Mutating a nanobody against a Prevotellaceae helix-turn-helix transcriptional regulator

The target was a helix-turn-helix transcriptional regulator from Prevotellaceae, possibly a single domain of it: MSDEDWKELADTVEKTIPNFIPRLKNKLNDKDYQICLLIRLGFTTSLIARLLGLSDAAISKSRKTMLKKLCGKIGKPKDFDKYVLQIQ

The starting nanobody, numbered sequentially along its chain, was: QVQLVESGGGLVQPGGRLRLSCAASGFTEKILQMQWYRQSPGTERELVAAIVNITTTTDYGDSVKGRFTISRDNAKTTVYLEMNSLKPEDTATYYCSAKVGIKQYWGRGTQVTVSS

Co-folded model of the target and the binder:
């Protein structure tokens, strides 16, 4: 995906869900924020991994790490997905 | 105005083949991905296959990998699901879905029944 594609996806989500910026964008590096954008856009773990050129395991580890960093919880990758999907 | 219309469902014997089609019309914004979902009575709707429109990257549910193939036409307005080596467990209503931004649109579904 090109930088322009990523900007278009980010603009779409951030315009629709302004809390994506303070809760995620301002707290995460660019790659982790891209994972969150794709989670919010309904991409599966496998699609996210393939689009970013990473393994499924790397994506799952990133989701668990972000759950601990942002929510203070140790849990499963799907628990982080629930947090991202509920941001309004 | 937006519409997703599935076709190609039916009754087939185990080991058989079917090709489902989904025609998308009336969309004024770009479709990010198109998907096939299925649901059997008493179960939750599950993802069968997905295709990302920009990159043509595909993904499949574990139970259909190697048997089902998602594809699209050059205009990216029709998606297909080629279903081979069908099993009774594949019996379900199959739904076409389109993701536009954070919104998800659904077709009415088409019935696939795999039975002797």
């Amino acid at each position: 995906m090109s930088d322009e594609d990523w900007k278009e996806l980010a603009d779409t989500v951030e315009k629709t869900i302004p809390n994506f910026i303070p809760r995620l964008k301002n707290k995460l590096n660019d790659k982790d924020y891209q994972i969150c954008l794709l989670i919010r856009l309904g991409f599966t773990t496998s699609l996210i991994a393939r689009l970013l050129g990473l393994s499924d395991a790397a994506i799952s580890k990133s989701r668990k790490t972000m759950l601990k960093k942002l929510c203070g919880k140790i849990g499963k990758p799907k628990d982080f997905d629930k947090y991202v999907l509920q941001i309004q | 105005q937006v519409q997703l219309v599935e076709s190609g469902g039916g009754l087939v014997q185990p080991g058989g083949r079917l090709r489902l089609s989904c025609a998308a019309s009336g969309f004024t914004e770009k479709i990010l991905q198109m998907q096939w979902y299925r649901q059997s009575p008493g179960t939750e709707r599950e993802l069968v296959a997905a295709i990302v429109n920009i990159t043509t990257t595909t993904d499949y549910g574990d139970s259909v990998k190697g048997r089902f193939t998602i594809s699209r036409d050059n205009a990216k307005t029709t998606v297909y699901l080629e279903m081979n080596s069908l099993k009774p467990e594949d019996t379900a209503t199959y739904y076409c879905s389109a993701k536009v931004g954070i919104k998800q649109y659904w077709g009415r579904g088409t019935q696939v029944t795999v039975s002797s």

All structures and effects on binding here were computed from a predicted model of the interface, and none was measured.

The first step changed nanobody leucine 32 to serine in CDR1 and threonine 57 to tryptophan in CDR2. Leu32 had rested on target Leu9 and Leu41, and Thr57 on target Leu47 and Arg50. Computed binding fell sharply, and the nanobody could no longer be placed reliably. Lost hydrophobic contact or added bulk could have been responsible.

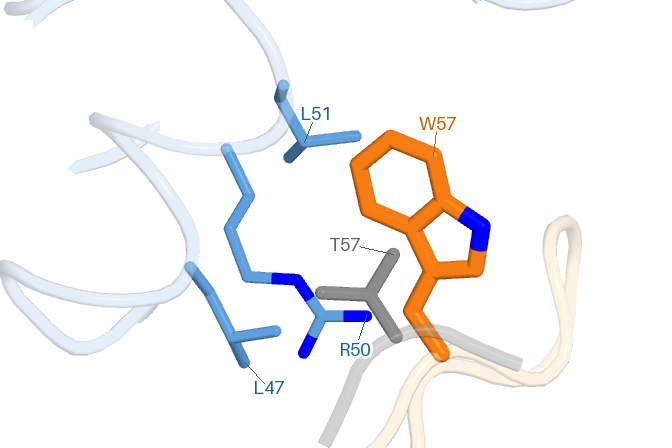
Threonine 57 to tryptophan, with the old side chain gray, the new one orange, and target Leu47, Arg50 and Leu51 blue. Each close-up shows one of several predicted models, with close polar atoms joined by dashes; the text goes by what most predictions agree on, which may be fewer bonds.

Again from the starting design, the next step changed threonine 57 to valine and aspartate 59 to glutamate. Asp59, also in CDR2, had hydrogen-bonded to target Thr44 and, like Thr57, touched Leu47. The pair was predicted to be neutral and was not kept. Glu59 preserved those contacts, while Val57 lay against target Arg50 and Leu51.

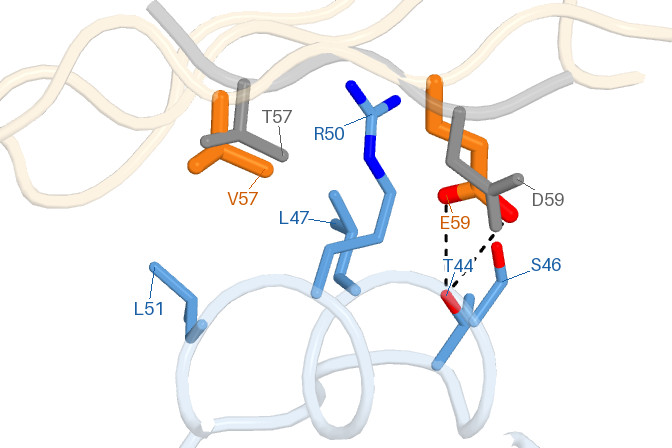
Aspartate 59 to glutamate and threonine 57 to valine, near target Thr44, Leu47, Arg50 and Leu51.

Valine 52 to tyrosine came with aspartate 59 to isoleucine. Val52 of CDR2 had sat against target Phe43 and Leu47, sharing the latter with Asp59. This was predicted to be strongly deleterious, and no dependable complex emerged. The tyrosine may have been too large, and isoleucine could not supply aspartate's hydrogen bond.

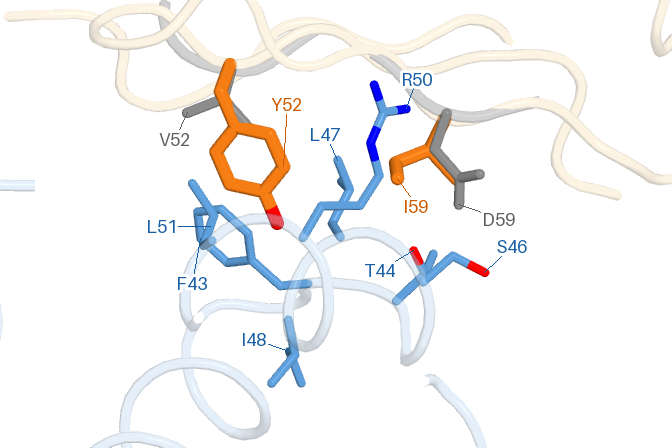
Valine 52 to tyrosine and aspartate 59 to isoleucine, overlaid on the parent's pose beside target Phe43, Thr44 and Leu47.

Isoleucine 54 to valine shortened a CDR2 residue that only grazed target Asp5. Predicted affinity was essentially unchanged, and the parent stayed. Valine made the same marginal contact, so the missing methyl group probably contributed little.

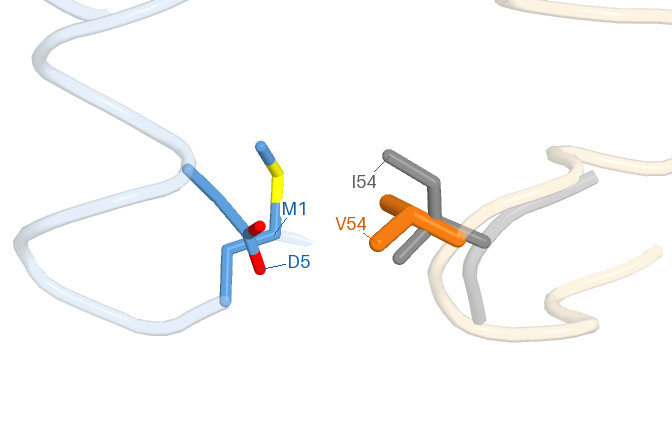
Isoleucine 54 to valine, near target Met1 and Asp5.

In CDR1, glutamine 33 to leucine altered a side chain just within reach of target Leu41, Gly42, Phe43 and Leu47. It was predicted to be neutral and was set aside. Leu33 settled on target Leu47, but nanobody Thr57 and Asp59 shifted off that residue and the hydrogen bond to target Thr44 disappeared, perhaps cancelling any gain.

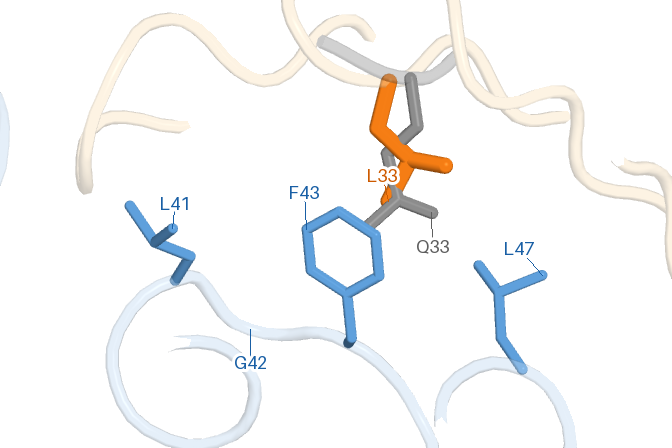
Glutamine 33 to leucine, beside target Leu41, Gly42, Phe43 and Leu47.

Threonine 57 to valine was then paired with lysine 99 to arginine in CDR3. Thr57 had leaned on target Leu47 and Arg50, while Lys99 merely brushed Leu41 and Gly42. Computed binding went up, and this became the parent. Val57 met target Arg50 and Leu51, and nanobody Ile54 reached target Met1. Arg99 lay against target Gly42 and hydrogen-bonded to its backbone. Valine suits a leucine neighbour and arginine readily donates hydrogen bonds, so either could have helped.

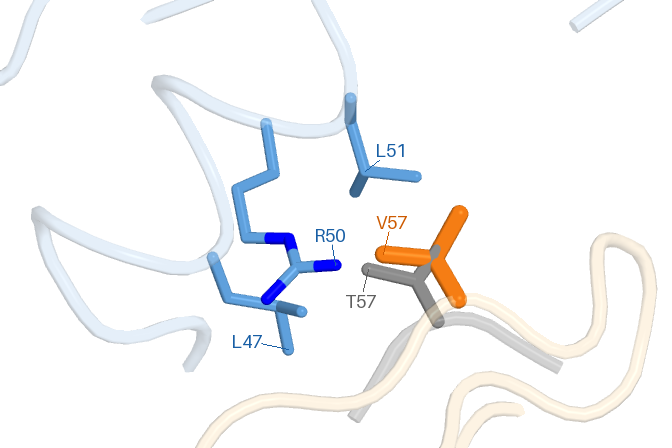
Threonine 57 to valine, beside target Leu47, Arg50 and Leu51.

The following step made valine 52 to isoleucine and threonine 55 to glycine. Both CDR2 residues had touched target Leu51, with Val52 also covering Phe43 and Leu47. The variant was expected to be a weaker binder. Ile52 kept the same partners, but Gly55 made no lasting contact, a plausible cost alongside greater loop flexibility.

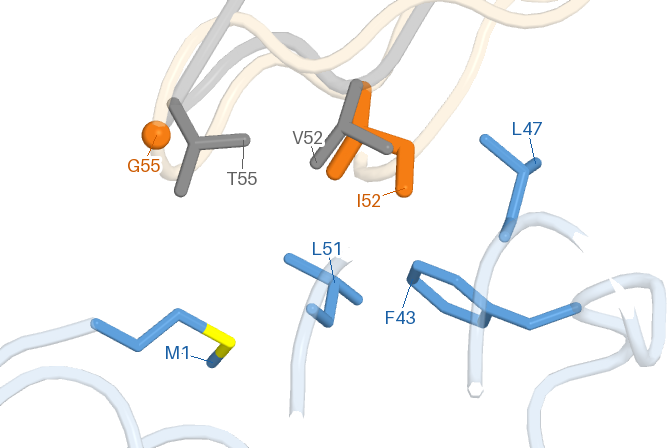
Valine 52 to isoleucine and threonine 55 to glycine, near target Met1, Phe43, Leu47 and Leu51.

Alanine 50 to leucine accompanied the reversion of valine 57 to threonine. Ala50 in CDR2 had scarcely reached target Leu47, and Val57 had rested on Arg50 and Leu51. Predicted affinity was lower. Both new residues contacted target Leu47, and nanobody Asp59 left it while gaining a salt bridge to target Arg50. These contacts may not have repaid the loss of valine's packing.

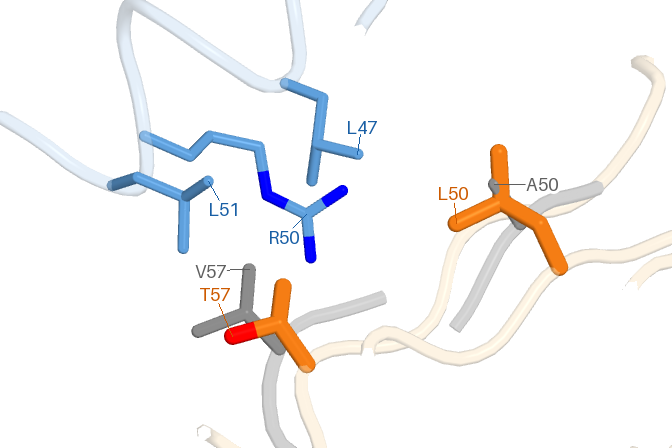
Valine 57 to threonine and alanine 50 to leucine, near target Leu47, Arg50 and Leu51.

Valine 52 to tyrosine was next tried alone, at the patch formed by target Phe43, Leu47 and Leu51. It was expected to hurt badly, and the binding mode became uncertain. This patch probably leaves too little room for a large ring with a polar tip.

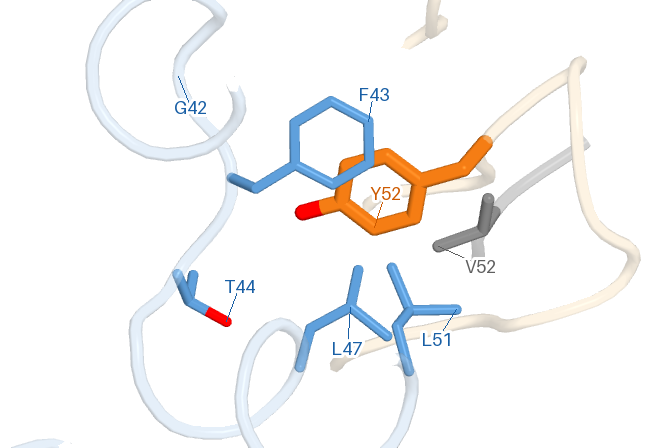
Valine 52 to tyrosine, among target Phe43, Leu47 and Leu51.

Lysine 30 to glutamate in CDR1 was combined with valine 57 to arginine. Lys30 had formed a salt bridge with target Glu8, and Val57 had adjoined target Arg50 and Leu51. Computed binding dropped steeply, leaving no trustworthy pose. Each mutation could have brought like charges together, at target Glu8 and Arg50 respectively.

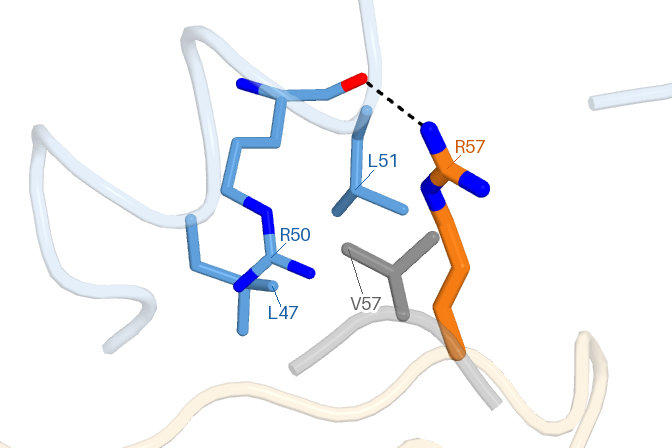
Valine 57 to arginine, beside target Leu47, Arg50 and Leu51.

Aspartate 59 to alanine and arginine 99 to leucine followed. Asp59 had touched target Leu47, and Arg99 had bonded to the target's Gly42 backbone. Predicted affinity was much lower. Ala59 still reached Leu47, but Leu99 only skimmed the target loop from Leu41 to Phe43. The missing hydrogen bond was one likely contributor.

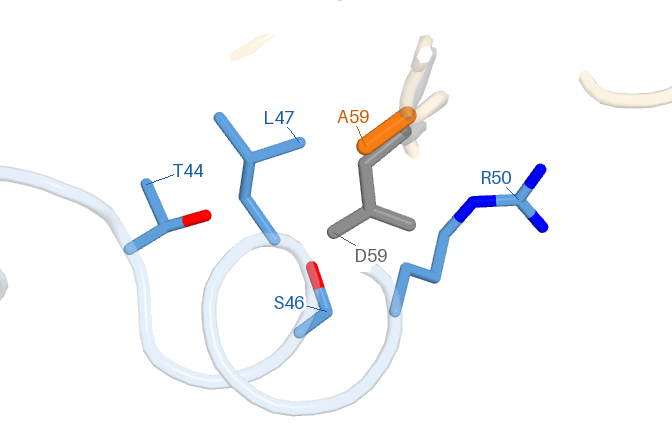
Aspartate 59 to alanine, near target Thr44, Ser46, Leu47 and Arg50.

Asparagine 53 to threonine and threonine 56 to glycine changed CDR2 residues that had no persistent contact with the target. The pair was predicted to be beneficial and was carried forward. Neither new residue engaged the target, and nanobody Asp59 lost its contact with target Leu47, so the contacts did not explain the gain. The loop may have adopted its bound shape more easily.

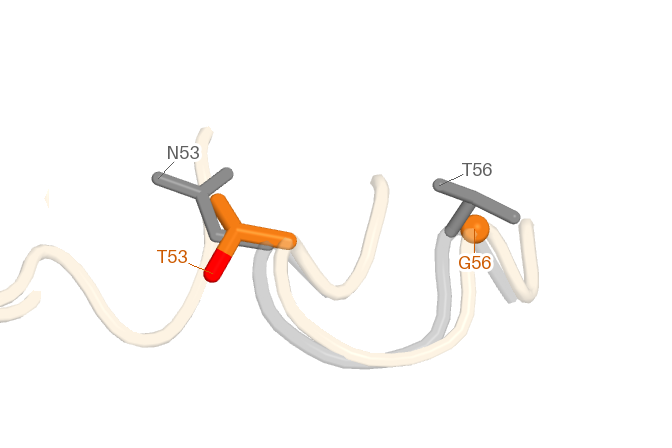
Asparagine 53 to threonine and threonine 56 to glycine, with no target residue close enough to draw.

On this parent came isoleucine 54 to methionine and valine 57 to tryptophan. Ile54 had lain against target Met1 and Asp5, and Val57 against Leu51. Computed binding went down. Met54 retained only Met1, while Trp57 covered target Arg50 and Leu51. Nanobody Val52 lost target Leu51 and Asp59 switched its hydrogen bond from target Ser46 to Thr44, suggesting that CDR2 had been displaced.

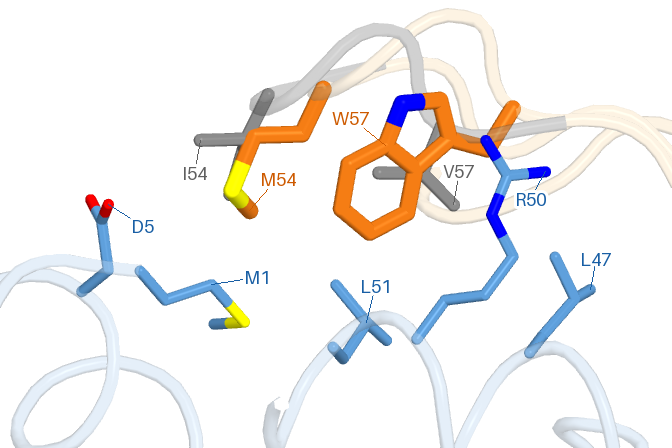
Valine 57 to tryptophan and isoleucine 54 to methionine, near target Met1, Asp5, Arg50 and Leu51.

Isoleucine 54 to phenylalanine was a single mutation at the same contact with target Met1 and Asp5. The result was expected to be a stronger binder and became the parent. Phe54 kept both partners and added target Leu9, although nanobody Thr55 let go of Met1. The ring probably reached hydrophobic surface on the helix that isoleucine could not.

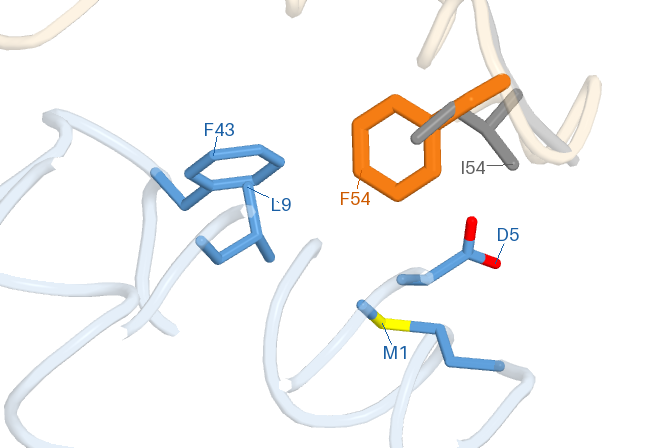
Isoleucine 54 to phenylalanine, among target Met1, Asp5, Leu9 and Phe43.

Glutamine 33 to phenylalanine was joined by aspartate 59 to histidine. Gln33 had contacted target Phe43, while Asp59 had hydrogen-bonded to target Ser46 and leaned on Arg50. The combination was predicted to be deleterious. Phe33 spread over target Gly42, Phe43 and Leu47, but nanobody Leu32 and Arg99 lost their packing on target Leu9 and Gly42, respectively. His59 touched Ser46 without the hydrogen bond. Either crowding or the lost polar contact might account for this.

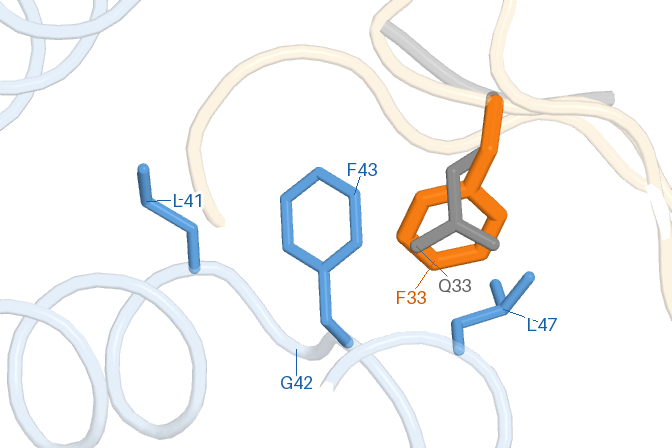
Glutamine 33 to phenylalanine, beside target Leu41, Gly42, Phe43 and Leu47.

In CDR3, arginine 99 to tryptophan went with glycine 101 to leucine. Arg99 had rested on target Gly42, and Gly101 had hardly met Thr12 and Leu41. The variant was expected to be a far weaker binder. Trp99 contacted target Leu41 and Gly42, and Leu101 reached Thr12, so lost packing was no explanation. The loop may have needed arginine's polarity or glycine's backbone freedom.

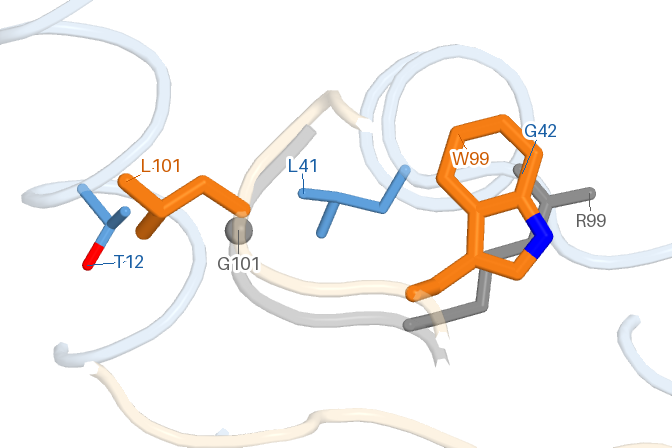
Arginine 99 to tryptophan and glycine 101 to leucine, near target Thr12, Leu41 and Gly42.

Arginine 99 to leucine was then made alone, opposite target Gly42. It was expected to hurt binding. Leu99 still touched Gly42 and CDR1 gained contacts, which suggested that arginine offered more than packing, perhaps its charge or capacity for hydrogen bonding.

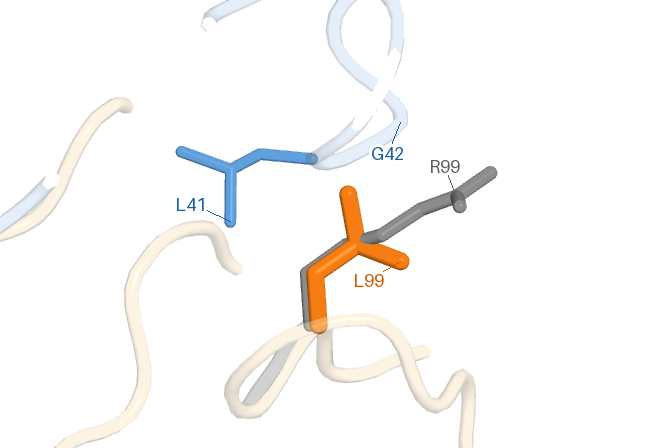
Arginine 99 to leucine, beside target Leu41 and Gly42.

Another step combined phenylalanine 54 to histidine with arginine 99 to threonine. Phe54 had spanned target Met1, Asp5 and Leu9, with Arg99 on target Gly42. Computed binding fell a long way. His54 kept Met1 and hydrogen-bonded to Asp5 but lost Leu9, while Thr99 only grazed target Leu41. The new polar bond apparently could not offset the losses at the two sites.

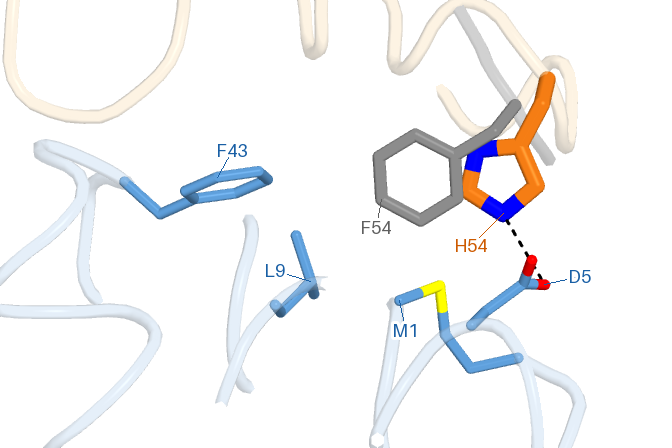
Phenylalanine 54 to histidine, among target Met1, Asp5, Leu9 and Phe43.

The best design carried asparagine 53 to threonine, isoleucine 54 to phenylalanine, threonine 56 to glycine, threonine 57 to valine and lysine 99 to arginine. Its interface was confidently modelled, and its predicted binding was far better than the starting design's.

Its sequence was: QVQLVESGGGLVQPGGRLRLSCAASGFTEKILQMQWYRQSPGTERELVAAIVTFTGVTDYGDSVKGRFTISRDNAKTTVYLEMNSLKPEDTATYYCSARVGIKQYWGRGTQVTVSS

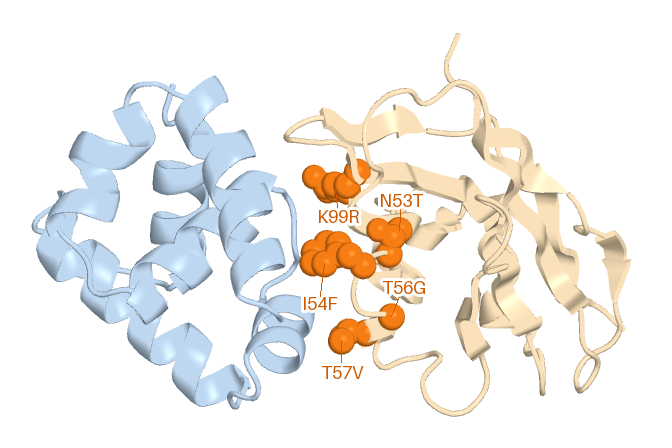
The whole final complex, with the target pale blue, the nanobody pale orange and the side chains that differ from the start as orange spheres.

For this target, the predictions favored a closely fitted hydrophobic centre: compact valines at nanobody positions 52 and 57 against the target's Phe43, Leu47 and Leu51 patch, leucine at 32 against target Leu9 and Leu41, and phenylalanine at 54 reaching Leu9. Around it, the best design kept polar contacts from nanobody Lys30 to target Glu8, from Asp59 to target Ser46, and through a backbone hydrogen bond between Thr58 and target Arg50, with nanobody Gln33 resting on Phe43. Arginine was preferred at nanobody position 99, facing target Gly42, and Thr53 with Gly56 was favored as a pair despite making no steady contact.

The clearest nanobody substitutions to avoid, each predicted to hurt on its own, were tyrosine at 52 and leucine at 99. With less certainty, because they came in pairs, the predictions also disfavored a negative charge at 30, serine at 32, tryptophan or arginine at 57, and loss of the acidic side chain at 59.